# Editing an antibody Fv against the 2-oxoglutarate dehydrogenase E2 component

The starting design is an antibody Fv that sits across strands and loops of its target, the 2-oxoglutarate dehydrogenase E2 component (dihydrolipoamide succinyltransferase) from Alicyclobacillaceae.

Target sequence, possibly a single domain: MDVKLPQLGDTVQECLVTSWLKQIGDSVTEGDGLLEVTTDKVTIEVPAEHSGILKEQFVKVGDRVLTDQLIARIESLI

Starting design: VH: QVQLVQSGAEVKKPGSSVKVSCKVSGGTSSFIFINWVRQAPGQGLEWMGRIIPNHDITNYAQKFQGRVTITADESTSTAYMELSSLRSEDTAVYYCAREDFPTGETIWGQGTMVTVSS VL: DIQMTQSPSSLSASVGDRVTITCQASQDIVYYLNWYQHKPGKAPNLLISDATKLQTGVPSRFSGSGSGTHFTFTISSLQPEDIATYYCQHPYNADSQTFGQGTKLEIK

Here is the predicted structure of the unmutated complex.
Amino acid sequence: MDVKLPQLGDTVQECLVTSWLKQIGDSVTEGDGLLEVTTDKVTIEVPAEHSGILKEQFVKVGDRVLTDQLIARIESLI
Amino acid sequence: QVQLVQSGAEVKKPGSSVKVSCKVSGGTSSFIFINWVRQAPGQGLEWMGRIIPNHDITNYAQKFQGRVTITADESTSTAYMELSSLRSEDTAVYYCAREDFPTGETIWGQGTMVTVSS
Amino acid sequence: DIQMTQSPSSLSASVGDRVTITCQASQDIVYYLNWYQHKPGKAPNLLISDATKLQTGVPSRFSGSGSGTHFTFTISSLQPEDIATYYCQHPYNADSQTFGQGTKLEIK
Repeated sequence: MDVKLPQLGDTVQECLVTSWLKQIGDSVTEGDGLLEVTTDKVTIEVPAEHSGILKEQFVKVGDRVLTDQLIARIESLI
Repeated sequence: QVQLVQSGAEVKKPGSSVKVSCKVSGGTSSFIFINWVRQAPGQGLEWMGRIIPNHDITNYAQKFQGRVTITADESTSTAYMELSSLRSEDTAVYYCAREDFPTGETIWGQGTMVTVSS
Repeated sequence: DIQMTQSPSSLSASVGDRVTITCQASQDIVYYLNWYQHKPGKAPNLLISDATKLQTGVPSRFSGSGSGTHFTFTISSLQPEDIATYYCQHPYNADSQTFGQGTKLEIK
């Protein structure tokens, strides 16, 4: 399951990755915070939309990221 | 108005270290990136790394990982770049550049010549 | 790391000529590409951000276009003060904000 950065606000086009809240290999429950991103005004946690195992992180702390950019992959548990 | 003033030119021996300062004055943005870029004679621009003081985030180019340290002192509005284990190939002009987030507006320092000679 | 490859490495043109420089990224960078002008003895100067956005105070003869992996920088009518080296850069990766190798522009 690919995870993409959601639209964070009508005028927000980019943000900065400030922290990963889950690491590769971690178990993830739907609704868990995956990573923390910030704009010039607000810091937001990006939630997991699916349960599973975090398999890949496609961005790192310090990256600038856009709406709909691929950020992670979660592998479903059986 | 934003200005970046760098420390003066330095002559260094191989194996030593250099620490270049970059004093940032002016400006009203609370969210900035301070980048370090160098240019060796006859070569292009080379990004070395940057610091994001507001979040205490530092990133380094892989080529310089382990030799470069970038810091900031908010009380003096000064950023620093220290490069260790100097070689003759490190002879270059070193620039700091301040980028406002998210506008992308960028202001550069005047450059600091570092000469590494035996 | 993302590599930026410029063409040509050097270029000689006459005043009034249209000048075109290209930059190719090793990965899709959408439109996140900057163009810099660097004159000897001066700091680099950002001309264009995000492939097409002309910076304040930059003359309208400068323009940029492209997206994905293929980008173009154009000077519509070359002026004597445009002698410089021009660089593309992708500024958005945390640990790789690679510049192209540069294009040295001279006046005939």

Numbering is sequential along each chain. The heavy chain covers target Leu16, Thr18 and Thr38 to Asp40, while the light chain meets target Glu14, Lys60, Asp63 and Leu66. Both reach target Gly62 and Arg64.

All structures, and all gains or losses in binding, are computed rather than measured. Each design is made from and compared with the template, the best design so far.

## Design 1

Heavy-chain p.Ile57Val shortens a CDR-H2 residue resting on target Thr18 and Val61. Predicted binding is greatly reduced. No reliable pose emerges, but sensitivity to losing one carbon suggests that isoleucine's reach matters.

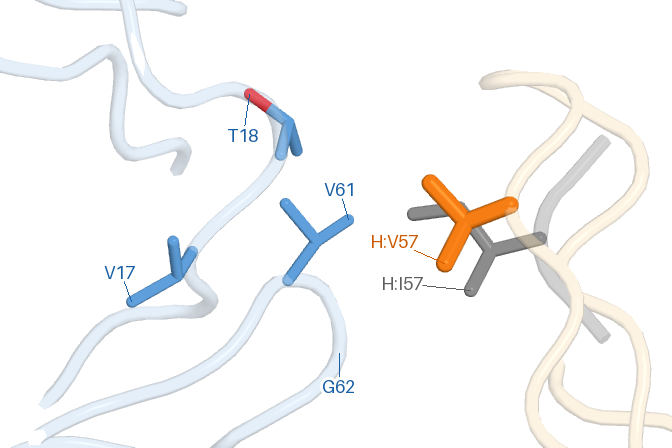
Heavy-chain p.Ile57Val (old side chain gray, new orange) beside target Val17, Thr18, Val61 and Gly62 (blue). Throughout, dashed lines are the polar contacts of just the one model drawn; some don't hold up in repeat predictions, and the text doesn't count them.

## Design 2

Heavy-chain p.Ile57Arg alters the same position, alongside light-chain p.Pro91Gly and p.Tyr92Val in CDR-L3. The proline grazes target Arg64; the tyrosine lies against and hydrogen-bonds to target Glu14 and Arg64.

The design is far inferior by the score and cannot be placed confidently. Added charge at a nonpolar contact, a looser loop and the missing ring could each contribute.

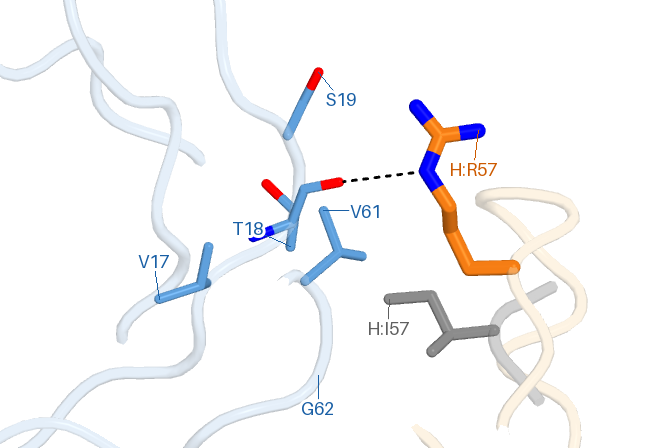
Heavy-chain p.Ile57Arg near target Thr18 and Val61.

## Design 3

Heavy-chain p.Phe31Arg, p.Glu99Asp and p.Phe101Met change CDR-H1 and CDR-H3. Both phenylalanines contact target Leu16 and Thr39, and the glutamate forms a salt bridge with target Arg64.

The combination is predicted to impair binding severely. No dependable pose results, possibly because both rings are gone and the acid is shorter.

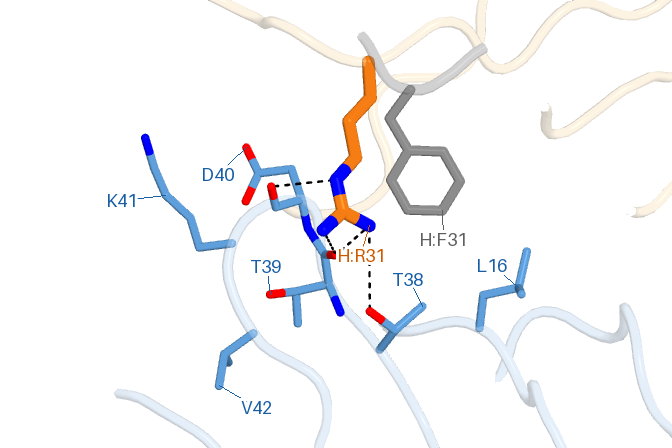
Heavy-chain p.Phe31Arg near target Leu16, Thr38 and Asp40.

## Design 4

The heavy-chain edits are p.Phe33Ile, p.Arg50Lys and p.Phe101Leu. The old residues respectively contact target Leu16 and Arg64, hydrogen-bond to target Gly62's backbone, and cover target Glu14 to Leu16 and Thr39.

Predicted binding is reduced. Lysine preserves the hydrogen bond, but isoleucine only brushes target Arg64 and leucine shifts onto it. Lost aromatic coverage of target Leu16 is a plausible cause.

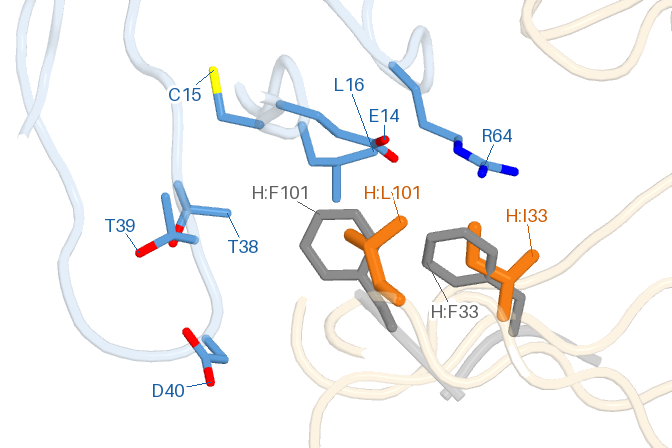
Heavy-chain p.Phe101Leu and p.Phe33Ile around target Leu16 and Arg64.

## Design 5

Heavy-chain p.Asn59Met and p.Phe101Lys accompany light-chain p.Ala94Glu. The asparagine hydrogen-bonds to target Val61's backbone, the phenylalanine covers the target Leu16 patch, and the alanine fits against target Lys60, Gly62 and Asp63.

By the model, this design is much less likely to bind. Its pose is uncertain; lysine may suit the patch poorly, and glutamate may repel target Asp63.

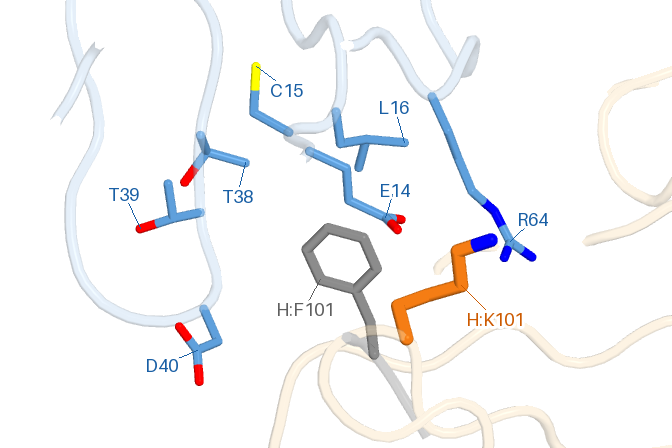
Heavy-chain p.Phe101Lys, overlaid on the template's pose, near target Glu14, Leu16 and Thr39.

## Design 6

Light-chain p.Pro91Ile replaces the proline that grazes target Arg64. The edit is predicted to improve binding and enters the template.

Isoleucine itself makes little contact, but light-chain Tyr31 gains a hydrogen bond to target Glu14, while target Arg64 gains packing from light-chain Tyr32 and a salt bridge from light-chain Asp50. That arginine also parts from the like-charged heavy-chain Arg50, though heavy-chain Phe33 and Ile52 lose some packing. The benefit therefore seems indirect.

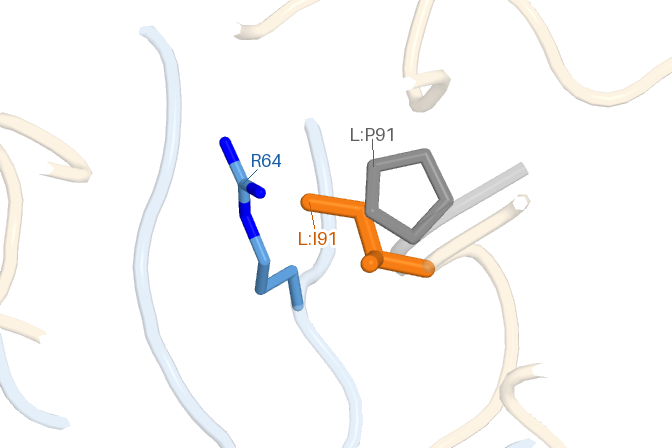
Light-chain p.Pro91Ile beside target Arg64.

## Design 7

Heavy-chain p.Phe31Ser and p.Asn59Val join light-chain p.Tyr32Gly. The phenylalanine covers target Leu16 and Thr38 to Asp40, the asparagine bonds to target Val61, and the tyrosine lies on target Glu14 and Arg64.

Predicted binding is sharply reduced. The replacements make faint contact at most, and light-chain Tyr31 and Asp50 lose their new polar links. The smaller side chains probably leave gaps.

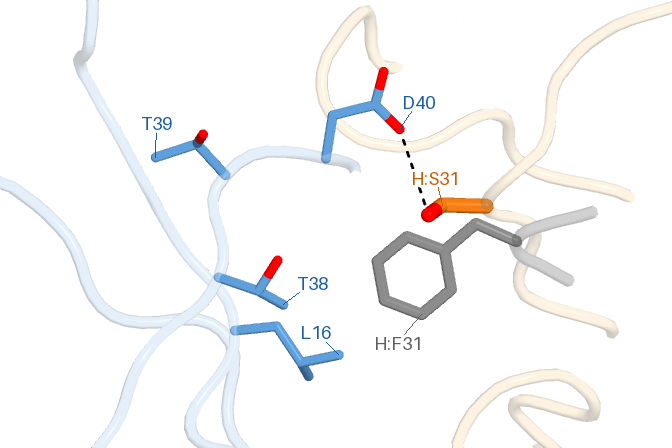
Heavy-chain p.Phe31Ser with target Leu16 and Thr38 to Asp40.

## Design 8

Heavy-chain p.Phe31Ile and p.His55Phe come with light-chain p.Asn93Arg. The outgoing phenylalanine spans target Leu16 and Thr38 to Asp40, the histidine rests on target Thr18, and the asparagine skims target Asp63.

The design is superior by the score and becomes the template. Isoleucine retains only target Thr38, but the new phenylalanine spans target Thr18 and Thr38. Arginine forms a salt bridge with target Asp63, despite nearby target Lys60. Broader CDR-H2 packing and charge pairing may both help.

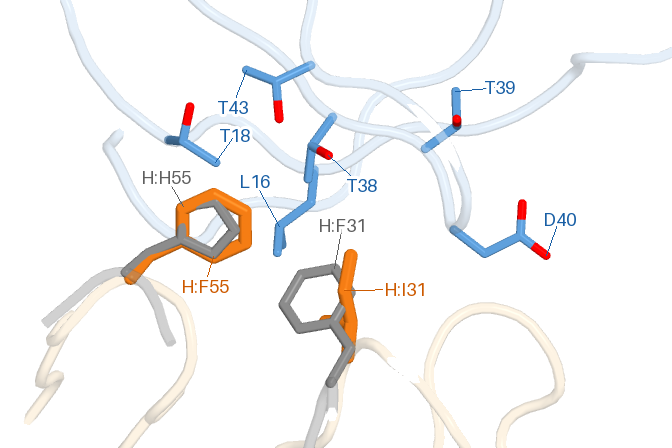
Heavy-chain p.Phe31Ile and p.His55Phe near target Leu16, Thr18 and Thr38.

## Design 9

Heavy-chain p.Phe101His exchanges the ring lying on target Cys15, Leu16 and Thr39. By the model, the variant is less likely to bind. Histidine only skims target Glu14, Leu16 and Arg64, suggesting that a smaller, more polar ring fills this site poorly.

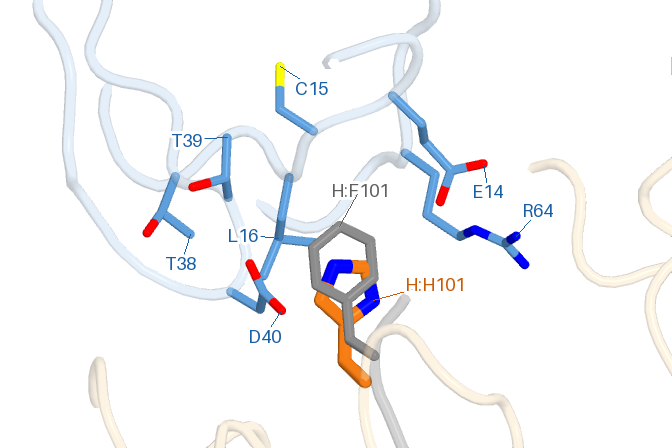
Heavy-chain p.Phe101His with target Cys15, Leu16 and Thr39.

## Design 10

Heavy-chain p.Ile52Pro changes a CDR-H2 contact with target Leu16. It is predicted to impair binding greatly. Proline makes no lasting contact, heavy-chain Ile57 leaves target Thr18, and heavy-chain Pro102 leaves target Asp40. These wider losses suggest a distorted backbone.

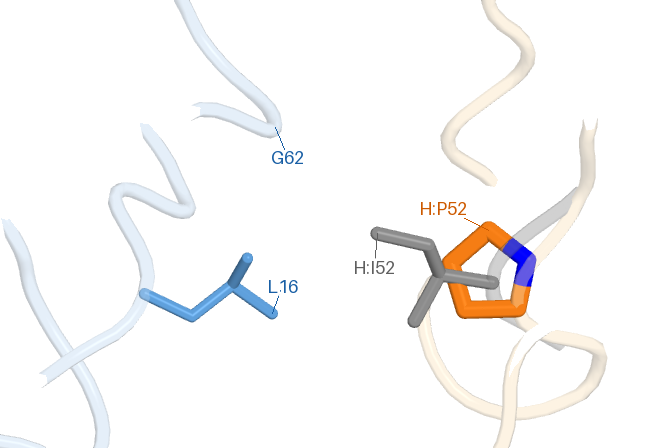
Heavy-chain p.Ile52Pro near target Leu16 and Gly62.

## Design 11

Heavy-chain p.Ile31Leu and p.Phe101His are combined with light-chain p.Arg93His. The old residues engage target Thr38, the target Leu16 patch and target Asp63, respectively.

The result is inferior by the score. Leucine reaches target Leu16 and Asp40, but heavy-chain His101 moves to target Arg64 and the salt bridge to target Asp63 disappears. Either of the latter changes could be responsible.

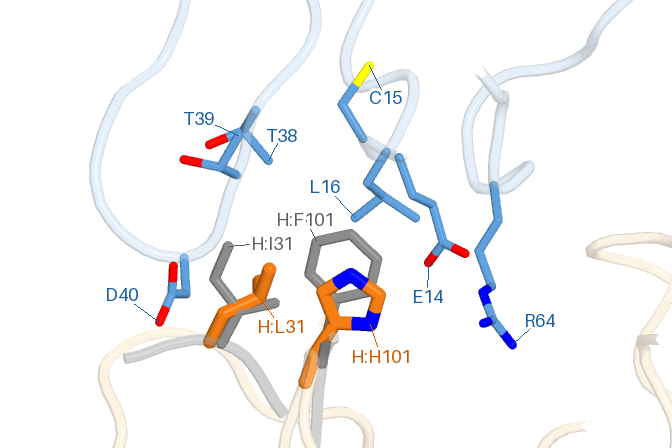
Heavy-chain p.Phe101His and p.Ile31Leu with target Leu16, Asp40 and Arg64.

## Design 12

Heavy-chain p.Ser30Arg and p.Phe101Trp accompany light-chain p.Gln97Asn. The serine hydrogen-bonds to target Asp40's backbone, the phenylalanine covers target Cys15, Leu16 and Thr39, and the glutamine has no persistent contact.

Predicted binding is improved, and all three edits enter the template. Arginine hydrogen-bonds to target Thr38 and the backbone of target Thr39 and Asp40, and leans on target Lys41. Tryptophan extends the packing to target Glu14 and Asp40 and hydrogen-bonds to the former, while asparagine remains uninvolved. The larger heavy-chain residues probably supply the gain, though neither is tested alone.

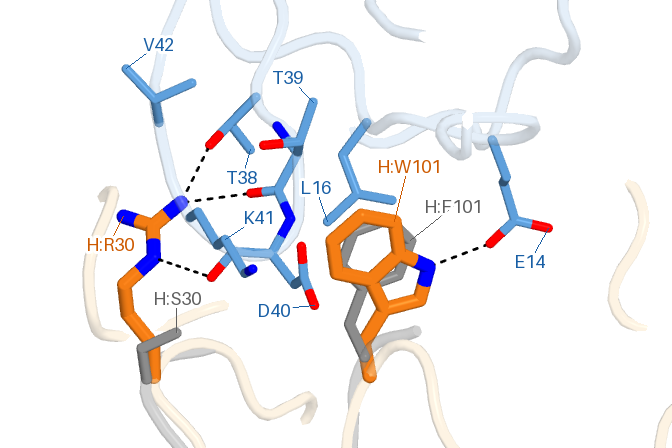
Heavy-chain p.Phe101Trp and p.Ser30Arg with target Glu14, Leu16 and Thr38 to Lys41.

## Design 13

The heavy chain receives p.Ile31Gln, p.Ile52Glu and p.Asn59Tyr. The outgoing residues respectively contact target Leu16 and Thr38, graze target Gly62, and hydrogen-bond to target Val61's backbone.

By the model, binding is far less likely. Tyrosine keeps the backbone bond, but glutamine loses target Thr38 and heavy-chain Arg50 loses its bond to target Gly62. Replacing both isoleucines with polar residues may unsettle the fit.

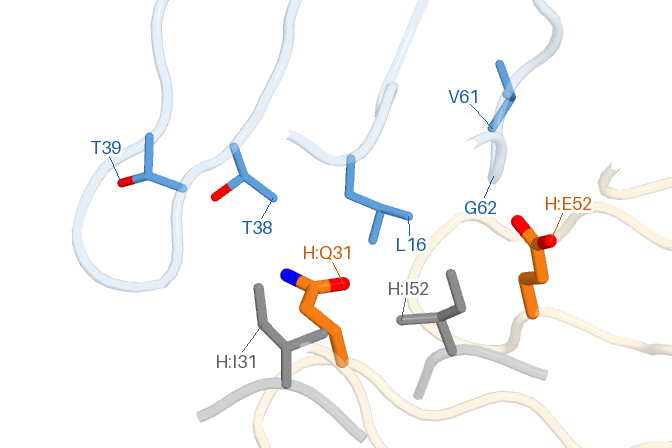
Heavy-chain p.Ile31Gln and p.Ile52Glu near target Leu16, Thr38 and Gly62.

## Design 14

Heavy-chain p.Phe55Tyr and p.Pro102Ile join light-chain p.Asp95Asn. The phenylalanine touches target Thr18 and Thr38, the proline meets target Asp40, and the aspartate pairs with target Lys60.

Predicted binding is reduced. Tyrosine adds hydrogen bonds to target Thr38 and Thr43, and isoleucine preserves proline's contact, but neutral asparagine gives up the salt bridge. That loss may outweigh the new bonds.

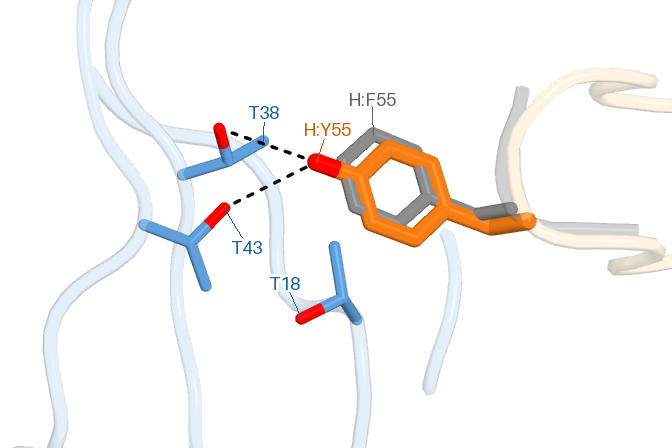
Heavy-chain p.Phe55Tyr with target Thr18, Thr38 and Thr43.

## Design 15

The edits are heavy-chain p.Ile31Ser, p.Phe33Tyr and p.Ile57Thr. The first two positions share target Leu16, and the third rests on target Thr18 and Val61.

The design is markedly inferior by the score. Tyrosine gains a hydrogen bond to target Gly62's backbone as heavy-chain Arg50 loses its own. Serine scarcely reaches target Leu16 and threonine loses target Thr18, so thinner nonpolar packing is a likely cause.

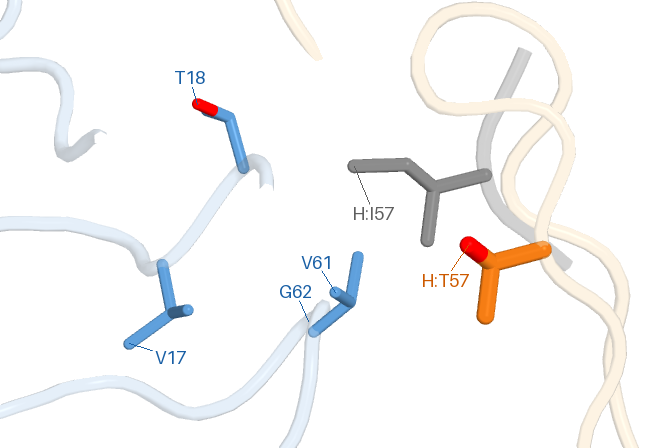
Heavy-chain p.Ile57Thr beside target Thr18 and Val61.

## Design 16

Heavy-chain p.Arg30Gly and p.Ile57Tyr come with light-chain p.Asp50Glu. The arginine engages target Thr38 to Lys41, the isoleucine spans target Thr18 and Val61, and the aspartate now only brushes target Arg64.

These edits are predicted to impair binding substantially. Glycine holds no contact, tyrosine keeps only target Val61, and glutamate approaches target Glu14. Lost contacts and charge repulsion may both contribute.

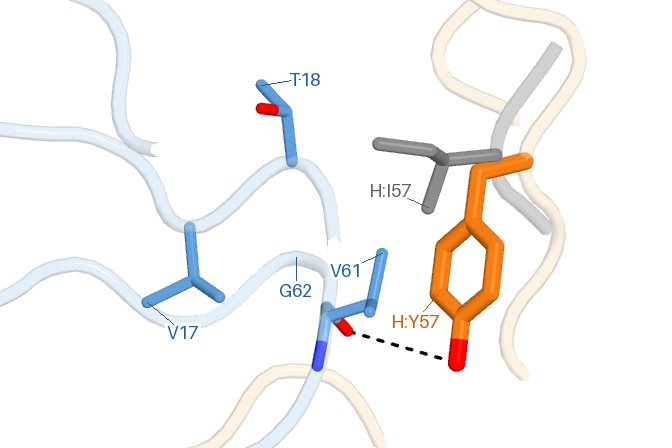
Heavy-chain p.Ile57Tyr near target Thr18 and Val61.

## The final design and what the predictions favor

Design 12 is the best overall, far superior to the start by the score, with a confidently predicted interface. It carries heavy-chain p.Ser30Arg, p.Phe31Ile, p.His55Phe and p.Phe101Trp, and light-chain p.Pro91Ile, p.Asn93Arg and p.Gln97Asn.

Final design: VH: QVQLVQSGAEVKKPGSSVKVSCKVSGGTSRIIFINWVRQAPGQGLEWMGRIIPNFDITNYAQKFQGRVTITADESTSTAYMELSSLRSEDTAVYYCAREDWPTGETIWGQGTMVTVSS VL: DIQMTQSPSSLSASVGDRVTITCQASQDIVYYLNWYQHKPGKAPNLLISDATKLQTGVPSRFSGSGSGTHFTFTISSLQPEDIATYYCQHIYRADSNTFGQGTKLEIK

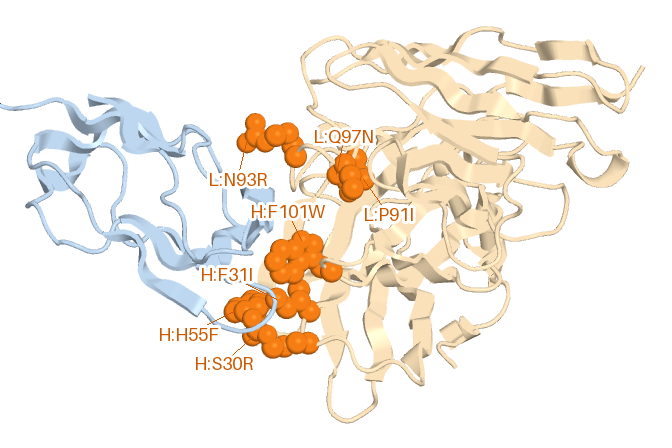
The final complex, with the target pale blue, the binder pale orange and side chains that differ from the start as orange spheres.

The predictions favor nonpolar coverage of target Leu16, Thr18, Thr38 and Val61. The heavy chain provides it with a large aromatic residue at 101, phenylalanines at 33 and 55, and isoleucines at 31 and 57. Light-chain Ile91, the only edit shown to help alone, appears to assist contacts around target Arg64.

Around this patch, they favor complementary polar groups. Heavy-chain Arg30, Arg50 and Asn59 hydrogen-bond to the target backbone, and light-chain Tyr32 to target Glu14. Heavy-chain Glu99 pairs with target Arg64, and light-chain Arg93 and Asp95 with target Asp63 and Lys60, respectively.

Single edits argue against heavy-chain Val57, Pro52 and His101. With less certainty, combined edits argue against small or polar residues at heavy-chain position 31, removing salt bridges, and adding acidic groups beside target Glu14 or Asp63.